Substitutions in a minibinder directed at the GTP-binding protein EngB

Target, probable GTP-binding protein EngB from Gemmatimonadota: MAGQGPPGDLPQVAIAGRSNCGKSSLINAVMGRKKLARVSQTPGKTREINFFEVNGEFFVVDLPGYGYARAPEELRERWPTLIDVFLSDNPRLAGVVVLMDSRRGVLPADQRLLSFLADQETPVLYVLTKIDKLNRAGQRDAVDAVRRDLAAPADQVLATSARTREGLETLIESIFALVTPEPAEEP

Starting minibinder, 63 residues: MTEDEVMDALVAILANPDYSNKEKYEKLRALYAEASKQFPEGGLMNLLQLMIGIFEARYEREQ

Backbone model:
């Protein structure tokens, strides 16, 4: 079939976060149980980038954790280039999900990424992970602190737990909203 | 080519400051075509495809 466009023209959503923020657990909880996506992984000794093709409609790109002090040297050499291309002037990028450990909140490495994304005018969804590690008062405090630190609207900060599955359906819905063009058929 | 060699070639294309968006797009398509002879669908091929899409979109915007 001549003229068929490359599969890479699908919208992309990147998932980013510090090492040890619970990213792998959250992604497995969202993607693995619902069978939402076909999964693949880059080659190499660390296999650090995972791709989730969802319904043939978009990709979720799971990036390596930043601030990873023990990253293999090969990853550190390739990684700035790959991340830069995915996050800098990427017309296919519909948004970035930034994961933060609810007990740690917004850390300096998160701020560096968020400042970079703001310069790109990239939509960002802020996700707190491991919310089950906090009691209800702590959960509210953690969300409020992140909202204040980032001056973020309430609907852009989601509390989640891979363990209890809290917030996962809302997270999925929010990801779909990022890749969905403006609704043409709202009554 | 090994998977690591394809990854190195990919990064070399992306990192070259002398290549325009069009040149990066064309070189990535050529790398994809060569890699596809040897590697099935998977993460390497998905990475190449996504990168091609990025530079295609950048290049089209320049037109």
């Amino acid at each position: 079939m001549a003229g068929q466009g490359p599969p890479g023209d699908l919208p992309q959503v990147a998932i980013a976060g510090r090492s040890n923020c619970g990213k792998s657990s959250l992604i497995n909880a969202v993607m693995g149980r619902k069978k939402l996506a076909r999964v693949s992984q880059t080659p190499g000794k660390t296999r650090e980038i995972n791709f989730f093709e969802v319904n043939g409609e978009f990709f979720v790109v799971d990036l390596p954790g930043y601030g990873y002090a023990r990253a293999p040297e090969e990853l550190r050499e390739r990684w700035p280039t790959l991340i830069d291309v995915f996050l800098s002037d990427n017309p296919r990028l519909a948004g970035v999900v930034v994961l933060m450990d609810s007990r740690r909140g917004v850390l300096p490495a998160d701020q560096r990424l968020l400042s970079f994304l703001a310069d790109q005018e990239t939509p960002v969804l802020y996700v707190l992970t491991k919310i089950d590690k906090l009691n209800r008062a702590g959960q509210r405090d953690a969300v409020d602190a992140v909202r204040r630190d980032l001056a973020a609207p309430a609907d852009q900060v989601l509390a989640t737990s891979a363990r209890t599955r809290e917030g996962l359906e809302t997270l999925i819905e929010s990801i779909f909203a990022l890749v969905t063009p403006e609704p043409a058929e709202e009554p | 080519m090994t998977e690591d060699e394809v990854m190195d070639a990919l990064v070399a294309i992306l990192a070259n400051p002398d290549y325009s968006n069009k040149e990066k797009y064309e070189k990535l398509r050529a790398l994809y075509a060569e890699a596809s002879k040897q590697f099935p669908e998977g993460g390497l091929m998905n990475l190449l495809q996504l990168m091609i899409g990025i530079f295609e979109a950048r290049y089209e915007r320049e037109q």

The starting binder met the target through helices 1 and 3. They covered a hydrophobic surface formed by target Phe51 and Phe59, on strands, and Leu82, Val85 and Phe86, on a helix. Around it, target Arg78, Asp89 and Arg92 formed salt bridges with the binder. All structures and binding effects here are model predictions and may differ from what experiments would show. Each round introduced substitutions into the best binder so far, called the template, and was judged against it.

1. M51W replaced a helix 3 methionine that lay against target Leu82, Val85 and Phe86. Predicted affinity fell sharply, and the template was kept. The tryptophan touched Val85 and Phe86 but not Leu82, and binder Asn46 lost its hydrogen bond to target Ser40. The indole was probably too bulky to seat without disturbing its neighbours.

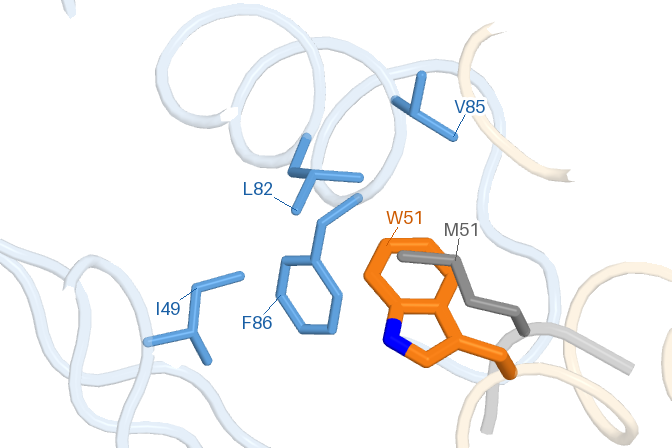
M51W beside target Leu82, Val85 and Phe86, with the old side chain gray, the new one orange and target residues blue. Only one of the repeated predictions is pictured each time, with dashes for its possible hydrogen bonds; the description keeps to bonds found in a majority of the models.

2. M51F replaced the same methionine, which contacted target Leu82, Val85 and Phe86. Following this substitution, the binder was predicted to bind more strongly, and it became the template. Phenylalanine retained those partners, and binder Leu50 reached target Val61. A rigid ring smaller than an indole may have filled this hydrophobic patch better than the flexible methionine.

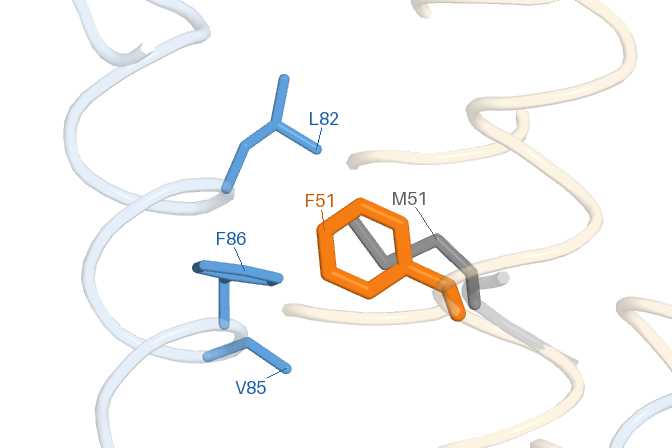
M51F with target Leu82, Val85 and Phe86.

3. L44F, I54V and F55Y altered helix 3, where Leu44 had no stable target contact, Ile54 touched target Phe86 and Asn90, and Phe55 touched target Val85. Binding was expected to be weaker than the template's, and the variant was set aside. The new Phe44 only grazed target Thr42, Tyr55 stayed on Val85, and Val54 kept Asn90 but lost Phe86. Shortening residue 54 was a plausible cause, although it was not tested alone.

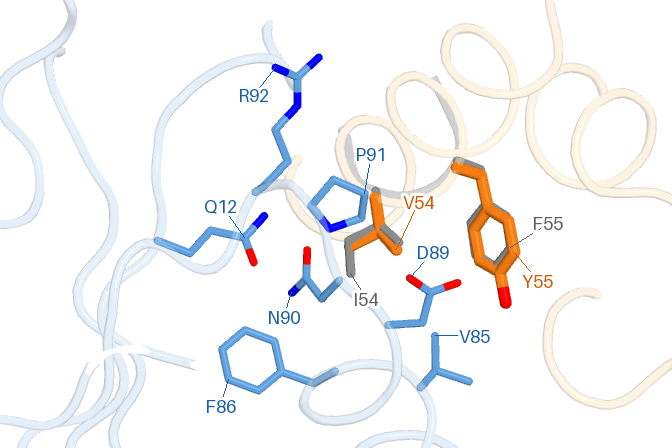
I54V and F55Y with target Val85, Phe86 and Asn90.

4. L47V and L50F changed helix 3 leucines that rested on target Phe51. Binder Leu50 also touched target Val61 and Gln12, with a backbone hydrogen bond to the latter. The modelled interaction lost much of its strength, so the template stood. Both new residues still met target Phe51, but Phe50 gave up Gln12 while gaining target Phe59, and helix 1 lost contacts with target Arg78. Redistributing bulk along helix 3 may have changed how both helices sat.

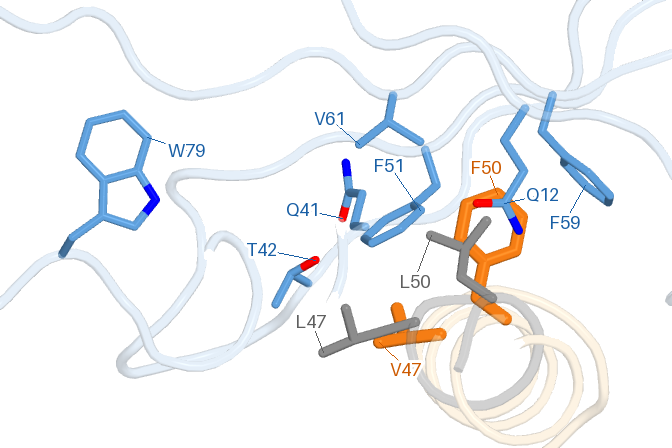
L47V and L50F with target Gln12, Phe51, Phe59 and Val61.

5. L10G, L44A and R61S were combined. Binder Leu10 touched target Leu82, Leu44 had no persistent partner, and Arg61 formed a salt bridge with target Asp89. Computed affinity showed a large decline, and none was retained. The new residues made no stable target contacts, the binder shifted, and its Arg58 also lost a salt bridge to Asp89. Glycine may have destabilized helix 1 while serine removed a charged anchor, but their effects were not separated.

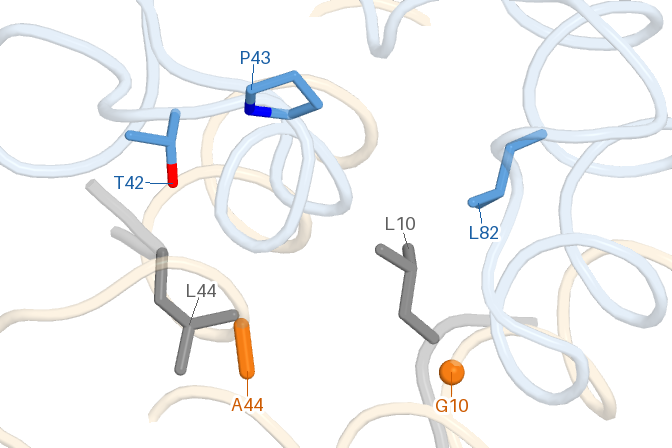
L10G and L44A with target Thr42, Pro43 and Leu82.

6. V11I changed a helix 1 valine lying against target Arg78, Thr81 and Leu82, and Q49K changed a helix 3 glutamine touching target Pro7 and Phe59. Predicted affinity rose, and both were carried forward. Binder Ile11 kept Thr81 and Leu82, and Lys49 lay against target Pro6, while helix 1 lost contacts with Arg78, including a salt bridge. These contacts did not readily explain the gain or show which substitution produced it.

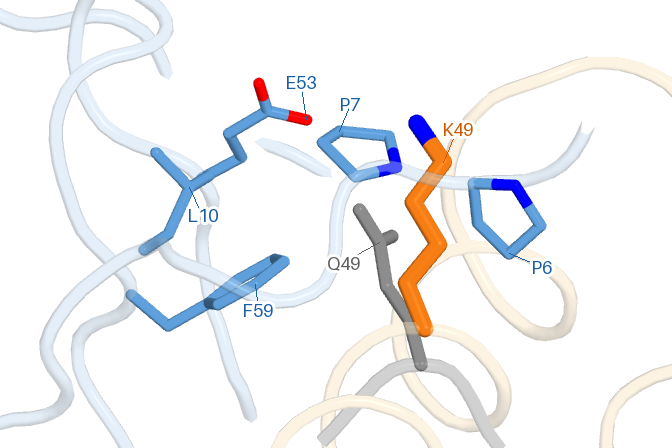
Q49K with target Pro6, Pro7, Glu53 and Phe59.

7. E3K, A57L and R58W were made together. Binder Glu3 touched target Pro43, and Ala57 touched target Pro91 and Arg92. Binder Arg58 lay on Pro91, hydrogen-bonded to the backbone of target Ser88 and Asp89, and formed a salt bridge with Asp89. Following these substitutions, predicted binding was far weaker, and the template was unchanged. The variant could not be placed reliably on the target, leaving its contacts unknown. Bulky hydrophobic groups may have been a poor match for a loop previously held by alanine and arginine.

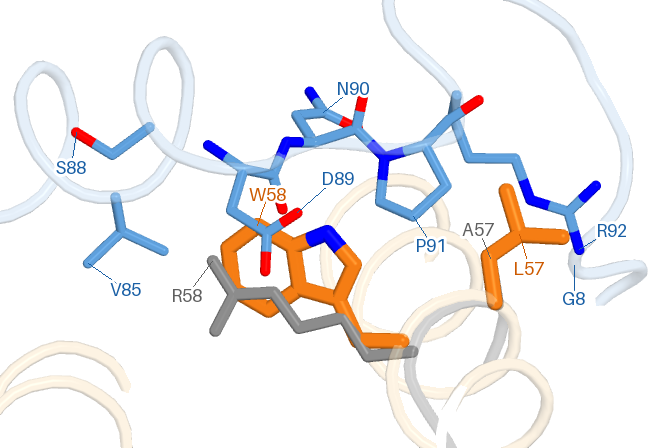
A57L and R58W, laid onto the earlier design's pose, with target Ser88, Asp89, Pro91 and Arg92.

8. L47M replaced a helix 3 leucine that contacted target Phe51. Binding was expected to be on par with the template's, and leucine was retained. Methionine made the same contact, while binder Asp4 and Met7 regained target Arg78 without evident benefit. A flexible hydrophobic chain of similar size appeared interchangeable with leucine here.

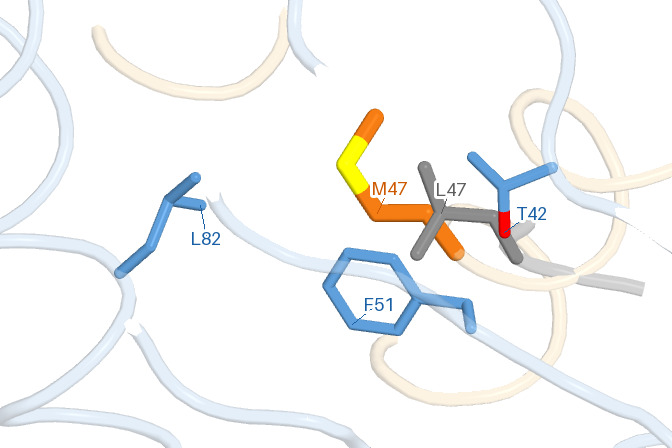
L47M with target Thr42, Phe51 and Leu82.

9. M7Y, N46S and F55M involved both contact helices. Binder Met7 touched target Thr42 and Thr46, Asn46 touched target Phe51 and Phe59 and hydrogen-bonded to target Glu53, and Phe55 lay on target Val85. The modelled interaction gained strength, and all three entered the template. The new Tyr7 lay against target Thr46, Glu48 and Leu82 and hydrogen-bonded to Glu48. Ser46 preserved the bond to Glu53, whereas Met55 scarcely reached Val85. Binder Phe51 gained target Ile49, although binder Arg58 lost its salt bridge. Tyrosine's pairing of a broad ring with a hydroxyl may have helped, but its contribution was not isolated.

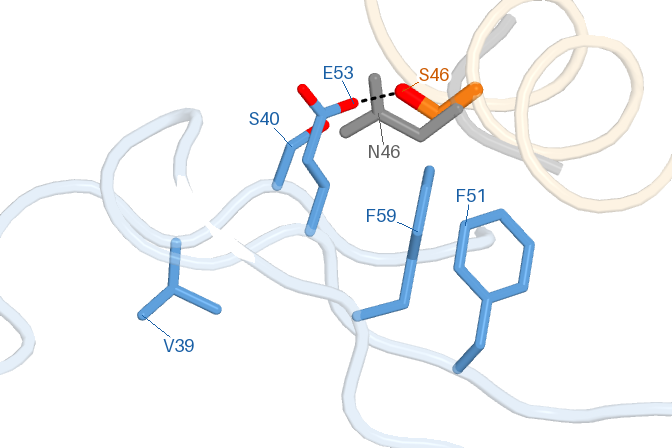
N46S with target Phe51, Glu53 and Phe59.

10. L47F placed a ring where leucine had rested on target Phe51. Computed affinity declined from the template's, and the substitution was dropped. The phenylalanine reached target Thr42, Ile49 and Leu82 as well as Phe51, but the binder's own Phe51 lost target Ile49 and Phe86. The rings, one helical turn apart, probably competed for space, so that wider contact at one position came at the expense of the other.

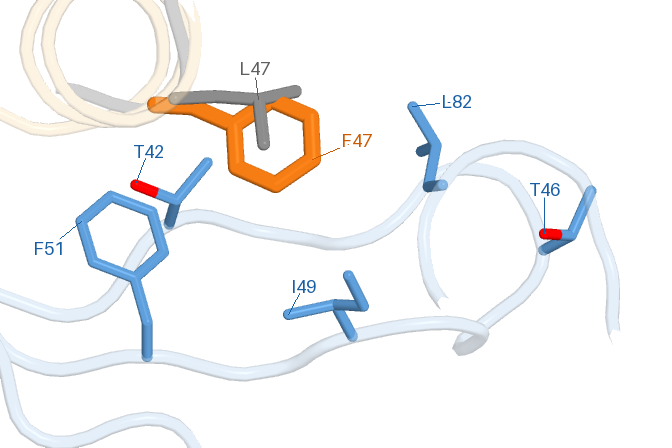
L47F with target Thr42, Ile49, Phe51 and Leu82.

11. S46N and F51M restored starting residues. Binder Ser46 touched target Phe51 and hydrogen-bonded to Glu53, while binder Phe51 contacted target Ile49, Leu82, Val85 and Phe86. Predicted affinity dropped steeply, and the template was kept. The asparagine touched only target Phe59, and the methionine lacked Ile49 and Phe86. Both the missing hydrogen bond and the reduced hydrophobic coverage could have contributed, the latter in agreement with round 2.

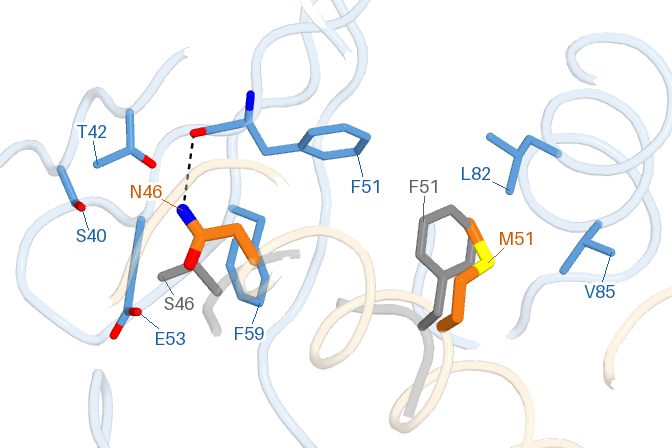
S46N and F51M with target Phe51, Glu53, Phe59, Leu82 and Val85.

12. K49R exchanged a lysine that lay along target Pro6 and Pro7 and formed a salt bridge with target Glu53. Following the exchange, the binder was predicted to bind about as strongly as before, and lysine stayed. Arginine kept Pro7 and the salt bridge, suggesting that either long, positive side chain could serve.

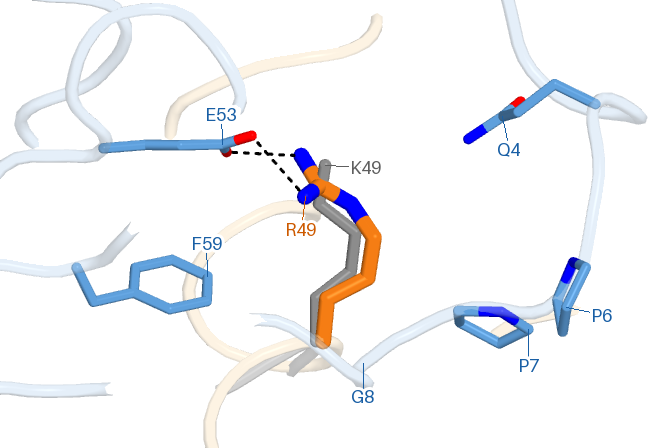
K49R with target Pro6, Pro7 and Glu53.

13. D4E, Y7F and L10I all lay in helix 1, where Asp4 brushed target Lys45, Tyr7 touched target Thr46 and Leu82 and hydrogen-bonded to Glu48, and Leu10 touched Leu82. Binding was expected to be much weaker than the template's, and the variant was discarded. Glu4 formed salt bridges with target Arg47 and Arg78, but Phe7 lost Thr46 and Glu48, and Ile10 made only marginal contact with Leu82. The added charge pairs apparently could not offset the lost hydrogen bond and looser packing.

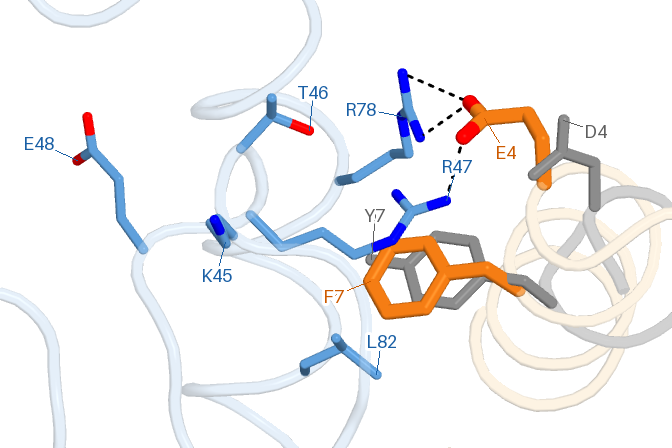
D4E and Y7F with target Lys45, Arg47, Glu48 and Arg78.

14. Y7F and F51L changed the tyrosine bonded to target Glu48 and the phenylalanine lying against target Ile49, Leu82, Val85 and Phe86. The modelled interaction weakened greatly, and neither was adopted. Binder Phe7 touched target Thr46, Arg47 and Leu82 but not Glu48, and Leu51 reached only Leu82. Binder Ser46 also lost its bond to target Glu53. The missing hydroxyl and the smaller residue at 51 were both plausible causes.

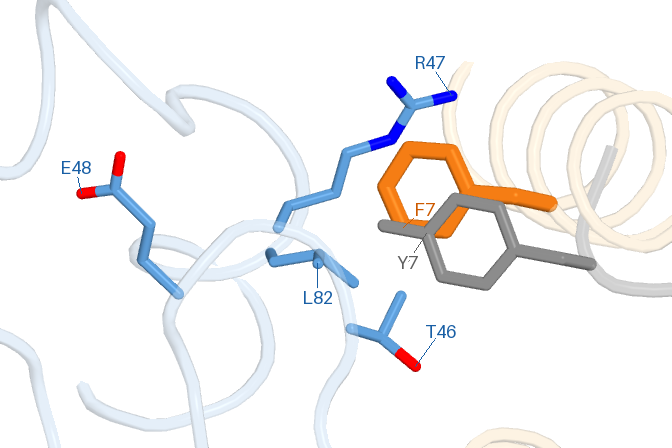
Y7F with target Thr46, Arg47, Glu48 and Leu82.

15. S46N, K49A and F51M altered helix 3. Binder Ser46 and Lys49 engaged target Glu53 through a hydrogen bond and a salt bridge, respectively, and binder Phe51 spanned target Ile49, Leu82, Val85 and Phe86. Computed affinity was far below that of the template, which was retained. Neither Asn46 nor Ala49 engaged Glu53, and Met51 lost Ile49. Further along, binder Leu50 lost its backbone bond to target Gln12, and binder Gly53 and Glu56 lost their polar links to target Arg92. Together the substitutions may have loosened much of the helix from the target.

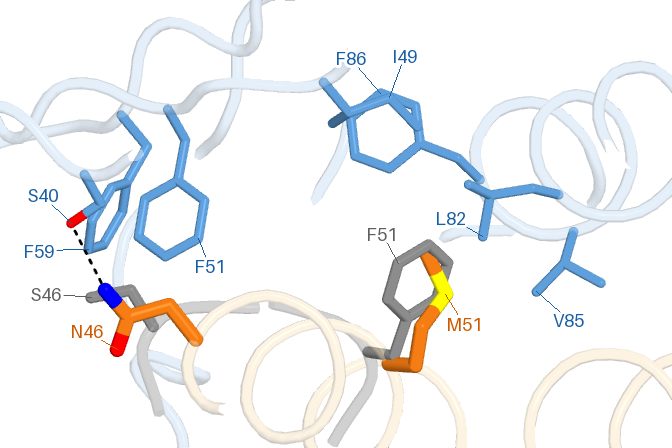
S46N and F51M with target Ile49, Phe51, Leu82, Val85 and Phe86.

16. I54E replaced the helix 3 isoleucine that contacted target Phe86 and Asn90. Predicted affinity fell markedly, and isoleucine was kept. No reliable bound arrangement emerged, so new contacts could not be assigned. The cost of burying a carboxylate beside the nonpolar Phe86 ring was a likely explanation.

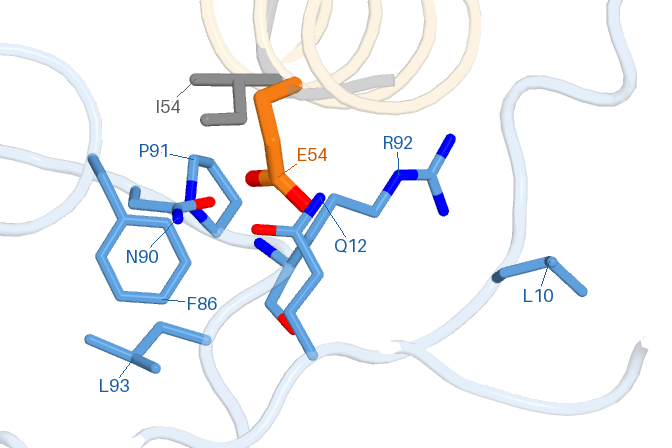
I54E, laid onto the earlier design's pose, with target Gln12, Phe86 and Asn90.

17. I11L changed an isoleucine touching target Thr81 and Leu82, and L47R changed the leucine on target Phe51. Following these substitutions, the binder was predicted to bind far more weakly, and the template stood. Leu11 kept only Leu82. Arg47 stayed on target Phe51 and hydrogen-bonded to the backbone of target Ile49, but binder Phe51 lost target Ile49 and Phe86, as in round 10. A large, charged residue probably disturbed the hydrophobic centre, although I11L may also have contributed.

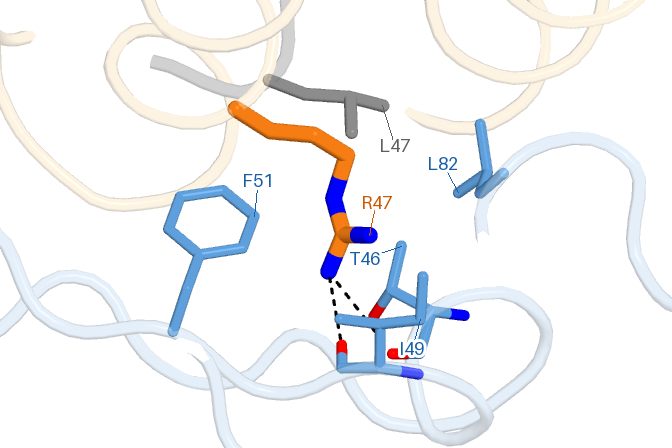
L47R with target Thr46, Ile49, Phe51 and Leu82.

The best design overall was the template established in round 9, carrying M7Y, V11I, N46S, Q49K, M51F and F55M. It was predicted to bind far more strongly than the starting binder, and its interface was modelled with confidence.

Final minibinder: MTEDEVYDALIAILANPDYSNKEKYEKLRALYAEASKQFPEGGLMSLLKLFIGIMEARYEREQ

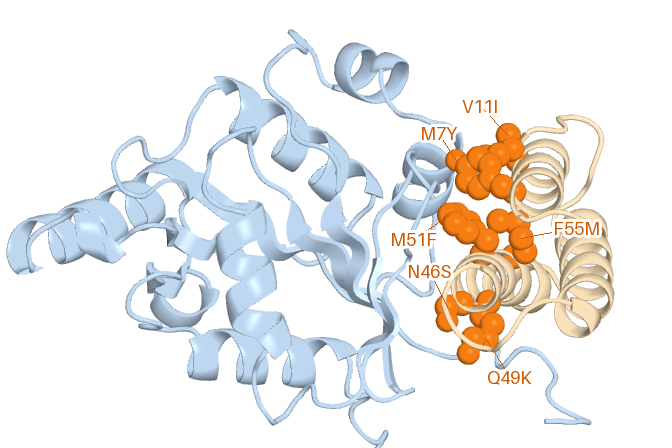
The whole final complex, with the target pale blue, the binder pale orange and side chains that differ from the start as orange spheres.

The predictions favored a closely fitted hydrophobic centre, with binder Leu47, Leu50, Phe51 and Ile54 covering the target surface between its strands and helix. Phenylalanine was the best residue tried at binder position 51, and M51F was the only predicted gain traced to a single substitution. Position 47 suited leucine or methionine, and position 54 did best with isoleucine. On helix 1, Leu10, Ile11 and Leu14 extended the nonpolar face across target Thr81, Leu82 and Val85.

Around this centre, the predictions favored complementary polar groups: tyrosine at binder position 7 for target Glu48, and serine at 46 with lysine or arginine at 49 for target Glu53. Support for these came mostly from combined substitutions. The target loop from Ser88 to Arg92 was held by small binder residues at 53 and 57, glutamate at 56, and arginines at 58 and 61.

The predictions disfavored excess bulk in the centre, such as tryptophan at binder position 51 or phenylalanine at 47, and negative charge at 54. Combinations that put arginine at 47, glycine at 10 or bulky hydrophobic residues at 57 and 58, or that removed the Tyr7 hydroxyl, also fared poorly. Additional contacts did not ensure stronger predicted binding, particularly when they displaced the packing of binder Phe51.